Researcher: Which surface of the Frankia plasmid stabilization protein does this nanobody cover?

Modeller: Mainly a set of strands and a neighbouring loop, with a mix of hydrophobic and charged side chains. All structures and binding changes here are computed predictions, not observations.

Researcher: The target sequence is MSDLYDVQWSRSARRAIAEELPESVASAVLKLATGPLREEPRRVGKPLHEPFDGLWSARRATYRVIYSIDDDKRLVMIEMVKRRRHSYRP

The starting nanobody is QVQLQESGGGLVQPGGSLRLSCAASGSSVSTAIVGWYRQAPGKQREPVAISLLSGRTKYAEPVKGRFTISRDNAQNKVYLQMNSLKPEDTAVYYCWLLSKDSPPGSWGQGTQVTVSS

In silico complex, binder last:
């Protein structure tokens, strides 16, 4: 049985989910965080080589999640959730 | 529009200390990933320190134990405390900020740090 990563959230990311994002976007982020991100965090997103190594980005149509992975602690830390404003563009 | 202004650079002897400051406007440092880069003449800009929203910090190997990144959310500033400075720390130091509402990567104008006997 493979171990899942523990997922934790920065205060900013928790506030985004609870208070700032549209309900449908927050639900999608939560589904990502409670499933695929815990299981295969390197498959879910891509590494950011700038500005700093060690950060990752999972990009979707309406949001982007910035996170880090600590294999020693089996921890994924969600640092930031950025809203993507695409509802009024082709 | 995010604007960043670095200050606190100067000439210092080896073993000395400097504290760099970065004043931000147009975005709050309390909700941004912030960091410091440096660039020596003729070299590529390289990462020095990053402060994450979880409270975690990361440092480039050459500066670990000597440099400390910090924030002052009330003044909307980011700091880099540099101790035990060495000649190889000579560079222009840049503040950097990634906010959830701005385009990727905002940079300041830089502040010169020169470590020389």
């Amino acid at each position: 049985m493979s171990d899942l990563y523990d997922v934790q959230w920065s205060r900013s990311a928790r506030r985004a989910i609870a208070e700032e994002l549209p309900e449908s976007v927050a639900s999608a982020v939560l589904k990502l965080a409670t499933g695929p991100l815990r299981e295969e965090p390197r498959r879910v997103g891509k590494p950011l080589h700038e500005p700093f190594d060690g950060l990752w980005s999972a990009r979707r149509a309406t949001y982007r999640v910035i996170y880090s992975i600590d294999d020693d602690k089996r921890l994924v830390m969600i640092e930031m959730v950025k809203r993507r404003r695409h509802s009024y563009r082709p | 529009q995010v604007q960043l202004q670095e200050s606190g650079g100067g000439l210092v002897q080896p073993g000395g200390s400097l504290r760099l400051s970065c004043a931000a406007s147009g975005s709050s440092v309390s909700t941004a990933i912030v960091g410091w880069y440096r660039q020596a003449p003729g070299k590529q800009r390289e990462p020095v320190a990053i402060s994450l929203l979880s409270g975690r910090t990361k440092y480039a190997e050459p500066v670990k134990g000597r440099f400390t990144i910090s924030r002052d959310n009330a003044q909307n500033k980011v700091y880099l405390q540099m101790n035990s400075l060495k000649p190889e720390d000579t560079a222009v130091y840049y503040c950097w900020l990634l906010s959830k509402d701005s385009p990727p990567g905002s940079w300041g104008q830089g502040t010169q740090v020169t470590v020389s006997s």

Numbering runs sequentially along each chain, not by an antibody scheme. Each variant builds on the incumbent, the best design so far. What about I50L, S54L and R56I in CDR2, with L98N in CDR3?

Modeller: That variant is predicted to bind far worse, with no reliable pose. In the starting design, Ile50 rests on the target's Phe52 and Leu55, Ser54 hydrogen-bonds to target Glu79, Arg56 pairs with target Asp70, and Leu98 grazes the surface. Leucine lacks serine's hydroxyl, but no one mutation can be blamed.

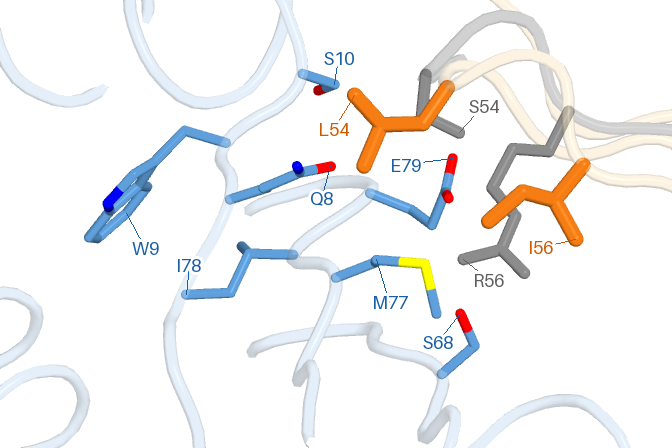
S54L and R56I near target Met77 and Glu79, with old side chains gray, new ones orange and target residues blue. The close-ups each come from a single predicted structure, whose polar contacts are dashed; a bond that most other predictions lack is treated as absent in the text.

Researcher: And A32M, in CDR1?

Modeller: It comes out behind in the prediction. Ala32 only brushes the target's Met80, and with methionine the pose becomes uncertain. There may be too little room for a long side chain.

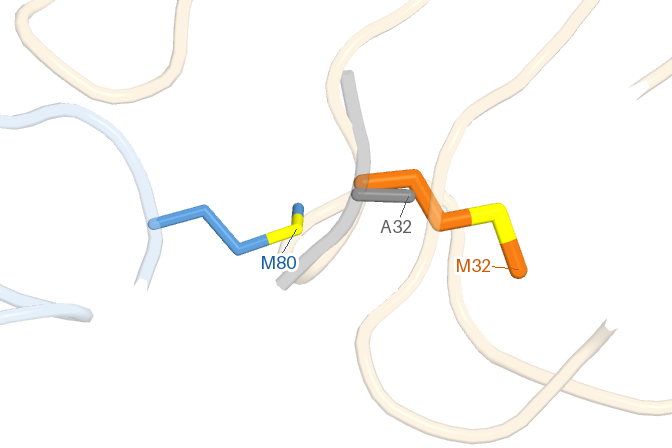
A32M beside target Met80.

Researcher: What does R56I do alone?

Modeller: The calculation favors it, and it becomes the incumbent. The salt bridge to target Asp70 goes, and isoleucine just grazes target Glu79. The contacts don't explain the gain, though exposed salt bridges often contribute little.

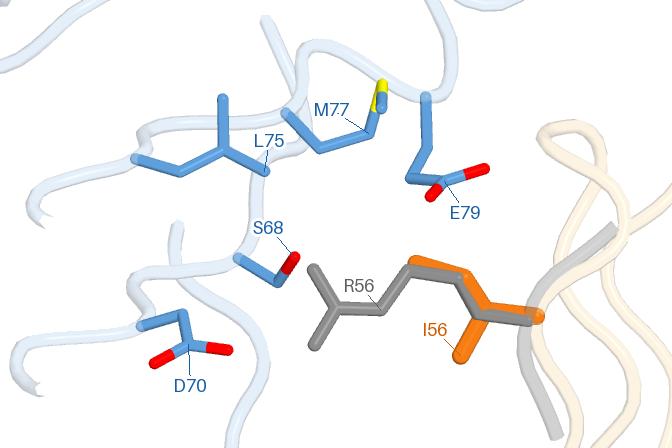
R56I near target Asp70, Met77 and Glu79.

Researcher: How about K100P, in CDR3?

Modeller: It is predicted to bind worse. Proline keeps lysine's contact with target Met80 but forfeits the salt bridge to target Glu20. The nanobody's Tyr37 and Trp96 also come off target Pro51, and new contacts, including a hydrogen bond from its Lys58 to the backbone of target Asp53, apparently don't compensate.

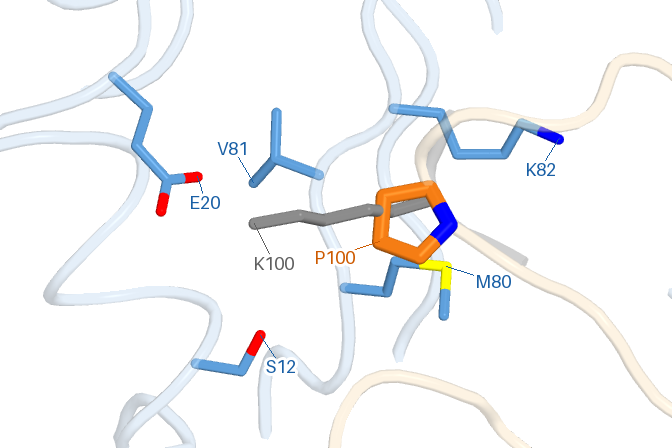
K100P near target Glu20 and Met80.

Researcher: T31E in CDR1, together with S54R?

Modeller: The pair comes out far behind in the prediction, without a dependable pose. Thr31 has only a light contact with target Met80, whereas Ser54 sits against target Met77 and bonds to Glu79 through both backbone and side chain. Arginine could complement that glutamate's charge but may be too bulky.

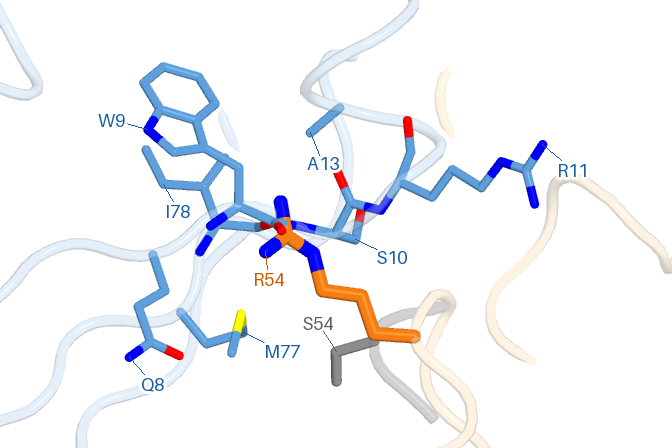
S54R overlaid on the incumbent's pose, near target Ser10 and Met77.

Researcher: Suppose S54R comes with G35N in CDR1, L52K in CDR2 and S102E in CDR3?

Modeller: The calculation strongly disfavors that, and no pose is convincing. Gly35 has no lasting target contact, but Leu52 lies against the target's Leu55 and Glu79, and Ser102's backbone bonds to target Lys82. Lysine beside a hydrophobic residue could add to any trouble at position 54.

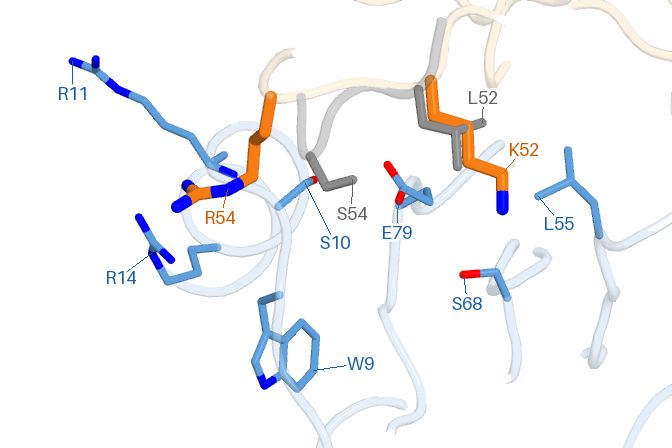
S54R and L52K overlaid on the incumbent's pose, near target Leu55 and Glu79.

Researcher: What of V34I in CDR1, L53Y and S54N in CDR2, and S102K?

Modeller: Predicted binding is far worse, and the pose is again unresolved. Val34 makes no regular target contact, while Leu53 touches the target's Ser12 and Met80 and bonds to Glu79 through its backbone. Enlarging positions 53 and 54 may crowd that strand, although Ser102 changes too.

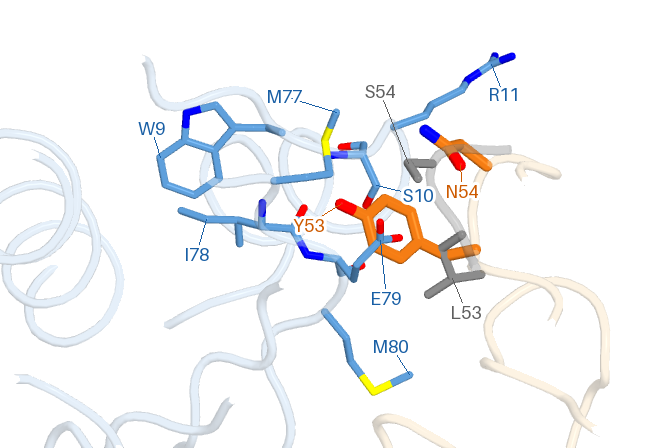
L53Y and S54N overlaid on the incumbent's pose, near target Met77, Glu79 and Met80.

Researcher: And L53P with G105L, in CDR3?

Modeller: This pair comes out ahead in the prediction and is carried forward. Proline has no amide hydrogen and loses the backbone bond to target Glu79, but packs against that residue. Leu105 covers the target's Pro51 and Phe52, where glycine offers no side chain. The nanobody's Ile33 also reaches that phenylalanine. Added hydrophobic burial is a plausible reason, though neither mutation is isolated.

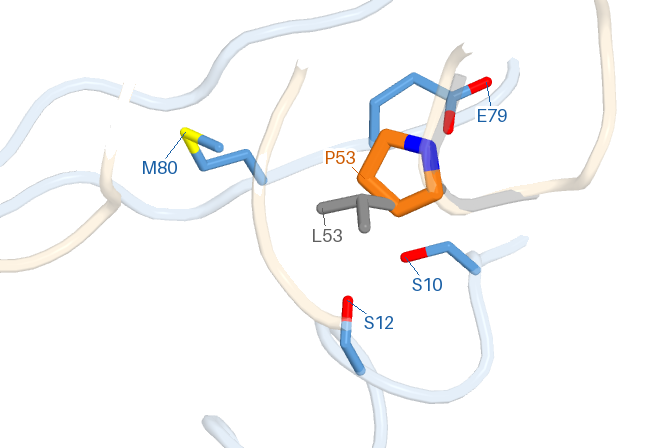
L53P near target Ser12, Glu79 and Met80.

Researcher: What happens with L98I?

Modeller: It is predicted to bind far worse. In the incumbent, Leu98 spans the target's Phe52 and Lys82, while isoleucine keeps only Phe52, which the nanobody's Ile33 now leaves. Branching next to the backbone seems to suit this space poorly.

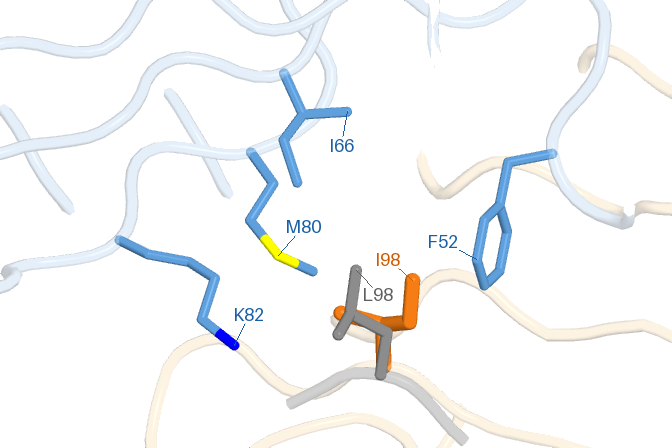
L98I between target Phe52 and Lys82.

Researcher: And L105Y?

Modeller: The calculation disfavors it. Tyrosine covers the same target Pro51 and Phe52, but the nanobody's Ile33 shifts from Phe52 to Leu55, and its framework Pro47 leaves target Glu50. The larger ring may disturb the surrounding fit.

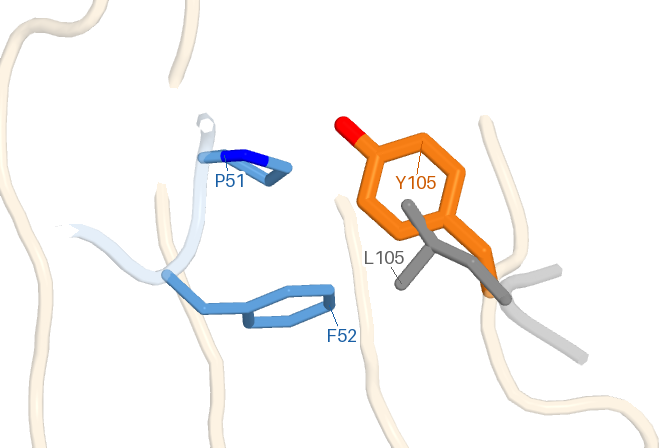
L105Y against target Pro51 and Phe52.

Researcher: How does T31Y with S54N fare?

Modeller: Far behind in the prediction, with no trustworthy pose. Thr31 now rests on target Ser12, where tyrosine may be too large. Asparagine can hydrogen-bond, but perhaps not with the geometry Ser54 offers target Glu79.

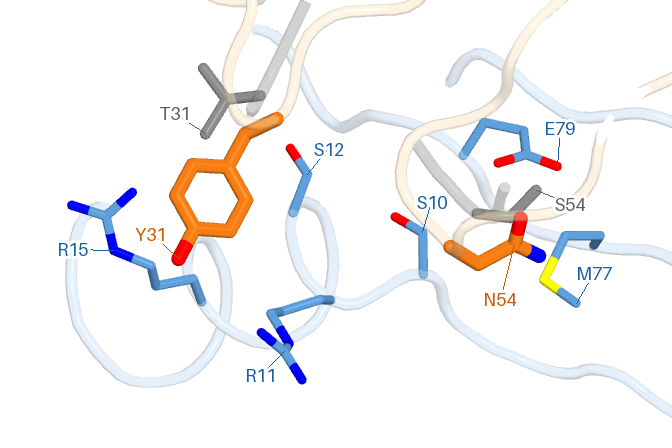
S54N and T31Y overlaid on the incumbent's pose, near target Ser12, Met77 and Glu79.

Researcher: What about S102P?

Modeller: That single mutation is strongly disfavored by the calculation. The backbone hydrogen bond to target Lys82 disappears, and the nanobody's Leu105 loses target Pro51. Proline restricts backbone angles, so it probably reshapes this stretch of CDR3.

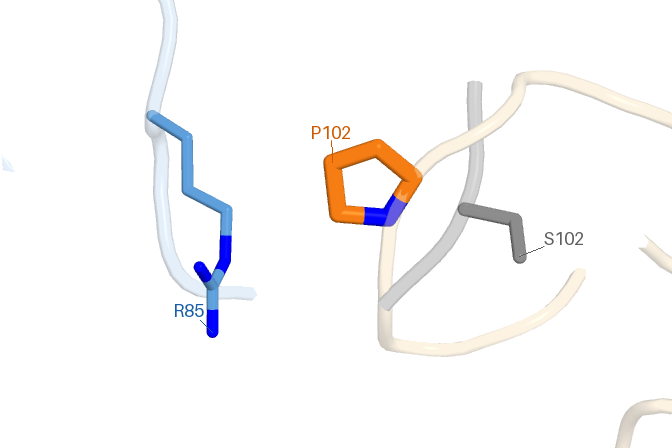
S102P near target Arg85.

Researcher: W96V and K100Q, both in CDR3?

Modeller: Together they are predicted to bind far worse. Tryptophan covers the target's Pro51 and Phe52, while the smaller valine reaches only Pro51. Glutamine stays on target Met80 and bonds to the backbone of Val81, but position 100 loses its salt bridge to Glu20 and backbone bond with Arg83. Either set of losses could matter.

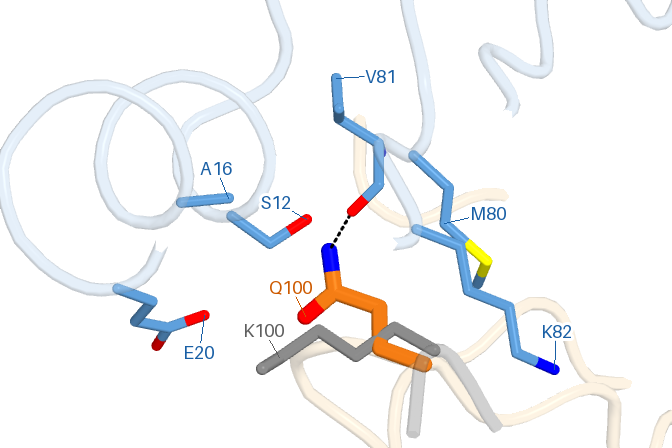
K100Q near target Glu20, Met80 and Val81.

Researcher: Take T31V and I50G, with S99T and L105I in CDR3.

Modeller: They come out far behind in the prediction. Val31 still meets target Ser12, Thr99 keeps the backbone bond to target Lys82, and Ile105 still covers target Pro51 and Phe52. Gly50, however, gives up that phenylalanine, as does the nanobody's Ile33. A hydrophobic gap is the likeliest cause, though not an isolated one.

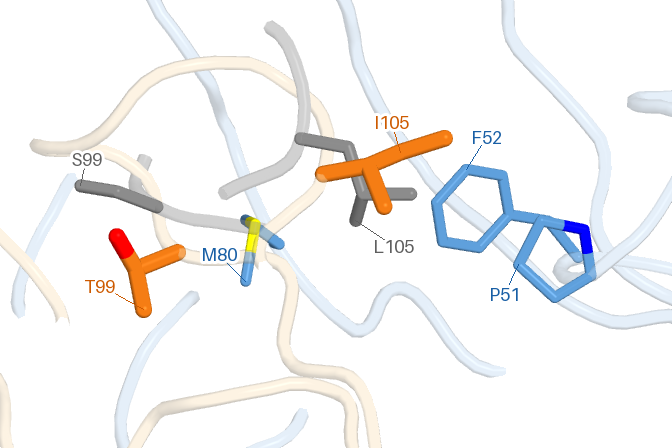
L105I and S99T near target Pro51, Phe52 and Met80.

Researcher: And L52F, P53M, S99L and S102N?

Modeller: The calculation strongly disfavors the set and settles on no pose. It changes two CDR2 residues lying against target Glu79 and two serines whose backbones bond to target Lys82. Larger side chains might upset either region.

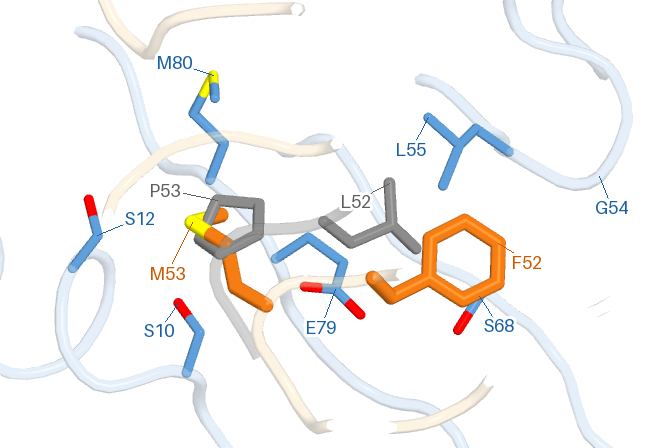
P53M and L52F overlaid on the incumbent's pose, near target Leu55, Glu79 and Met80.

Researcher: What does A32S do?

Modeller: It is predicted to bind about as well, and the incumbent stays. Serine skims target Met80 just as alanine does, consistent with room for a small residue.

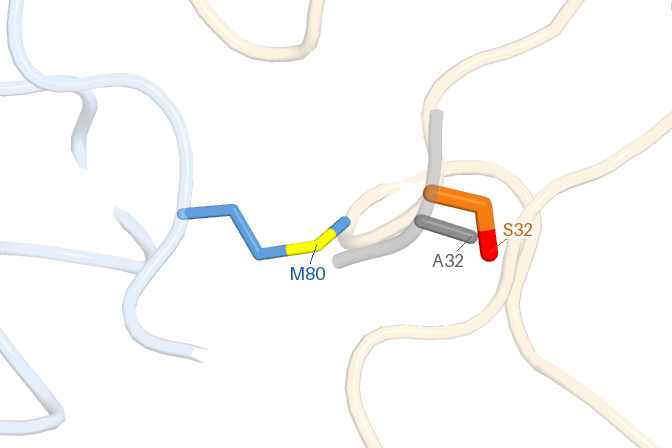
A32S beside target Met80.

Researcher: And A32S combined with K100P and the CDR2 mutations L52Y and K58R?

Modeller: This variant is predicted to bind better and takes over as the incumbent. Arg58 hydrogen-bonds to the backbone of target Asp53, which the incumbent's lysine only grazes. Tyr52 keeps leucine's contacts with target Leu55 and Glu79, and Ser32 still skims target Met80. Pro100 stays on Met80 but loses the bonds to target Glu20 and Arg83. Since K100P alone is disfavored in an earlier background, either its effect depends on context or the other mutations outweigh it.

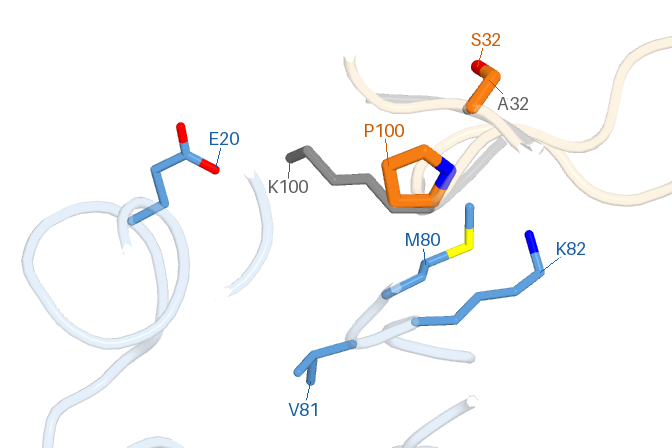
K100P and A32S near target Glu20 and Met80.

Researcher: What about Y52F with S102Y?

Modeller: They fall far behind in the prediction, leaving the pose uncertain. Phenylalanine removes a hydroxyl from the ring beside target Leu55 and Glu79. Ser102 now only brushes target Lys82, but tyrosine could still crowd the loop. The two effects can't be separated.

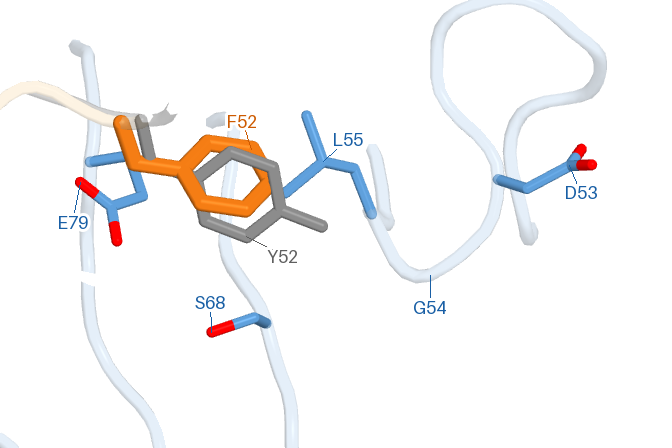
Y52F near target Leu55 and Glu79.

Researcher: Which design is best overall?

Modeller: The one carrying A32S, L52Y, L53P, R56I, K58R, K100P and G105L. It is predicted to bind far better than the start, with a confidently modelled interface.

Its sequence is QVQLQESGGGLVQPGGSLRLSCAASGSSVSTSIVGWYRQAPGKQREPVAISYPSGITRYAEPVKGRFTISRDNAQNKVYLQMNSLKPEDTAVYYCWLLSPDSPPLSWGQGTQVTVSS

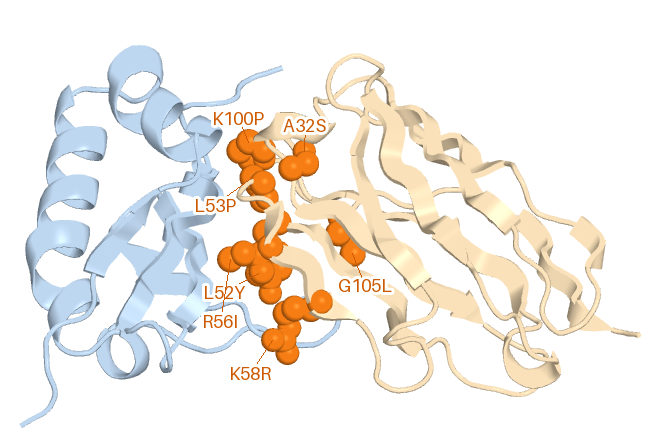
The final complex, with the target pale blue, the nanobody pale orange and side chains that differ from the start as orange spheres.

Researcher: What does this target want from a binder?

Modeller: The predictions favor close hydrophobic cover of the target's Phe52, supplied by the nanobody's Ile33, Ile50, Trp96, Leu98 and Leu105. Shape matters: leucine does better than isoleucine at 98 and tyrosine at 105.

Along the target's strands, they favor a small hydrogen-bonding Ser54 at Glu79, flanked by Tyr52 and Pro53, with hydrophobic Ile56 on Met77. The nanobody's Pro100 rests on target Met80, Ser99's backbone bonds to target Lys82, and Arg58 reaches the backbone of target Asp53. Neither original salt bridge is needed in the best design.

They argue against a long side chain at 32, proline at 102 and shrinking the residues around target Phe52. Every variant replacing Ser54 or Ser102 comes out far behind in the prediction, so both are best kept, although only S102P is tested alone.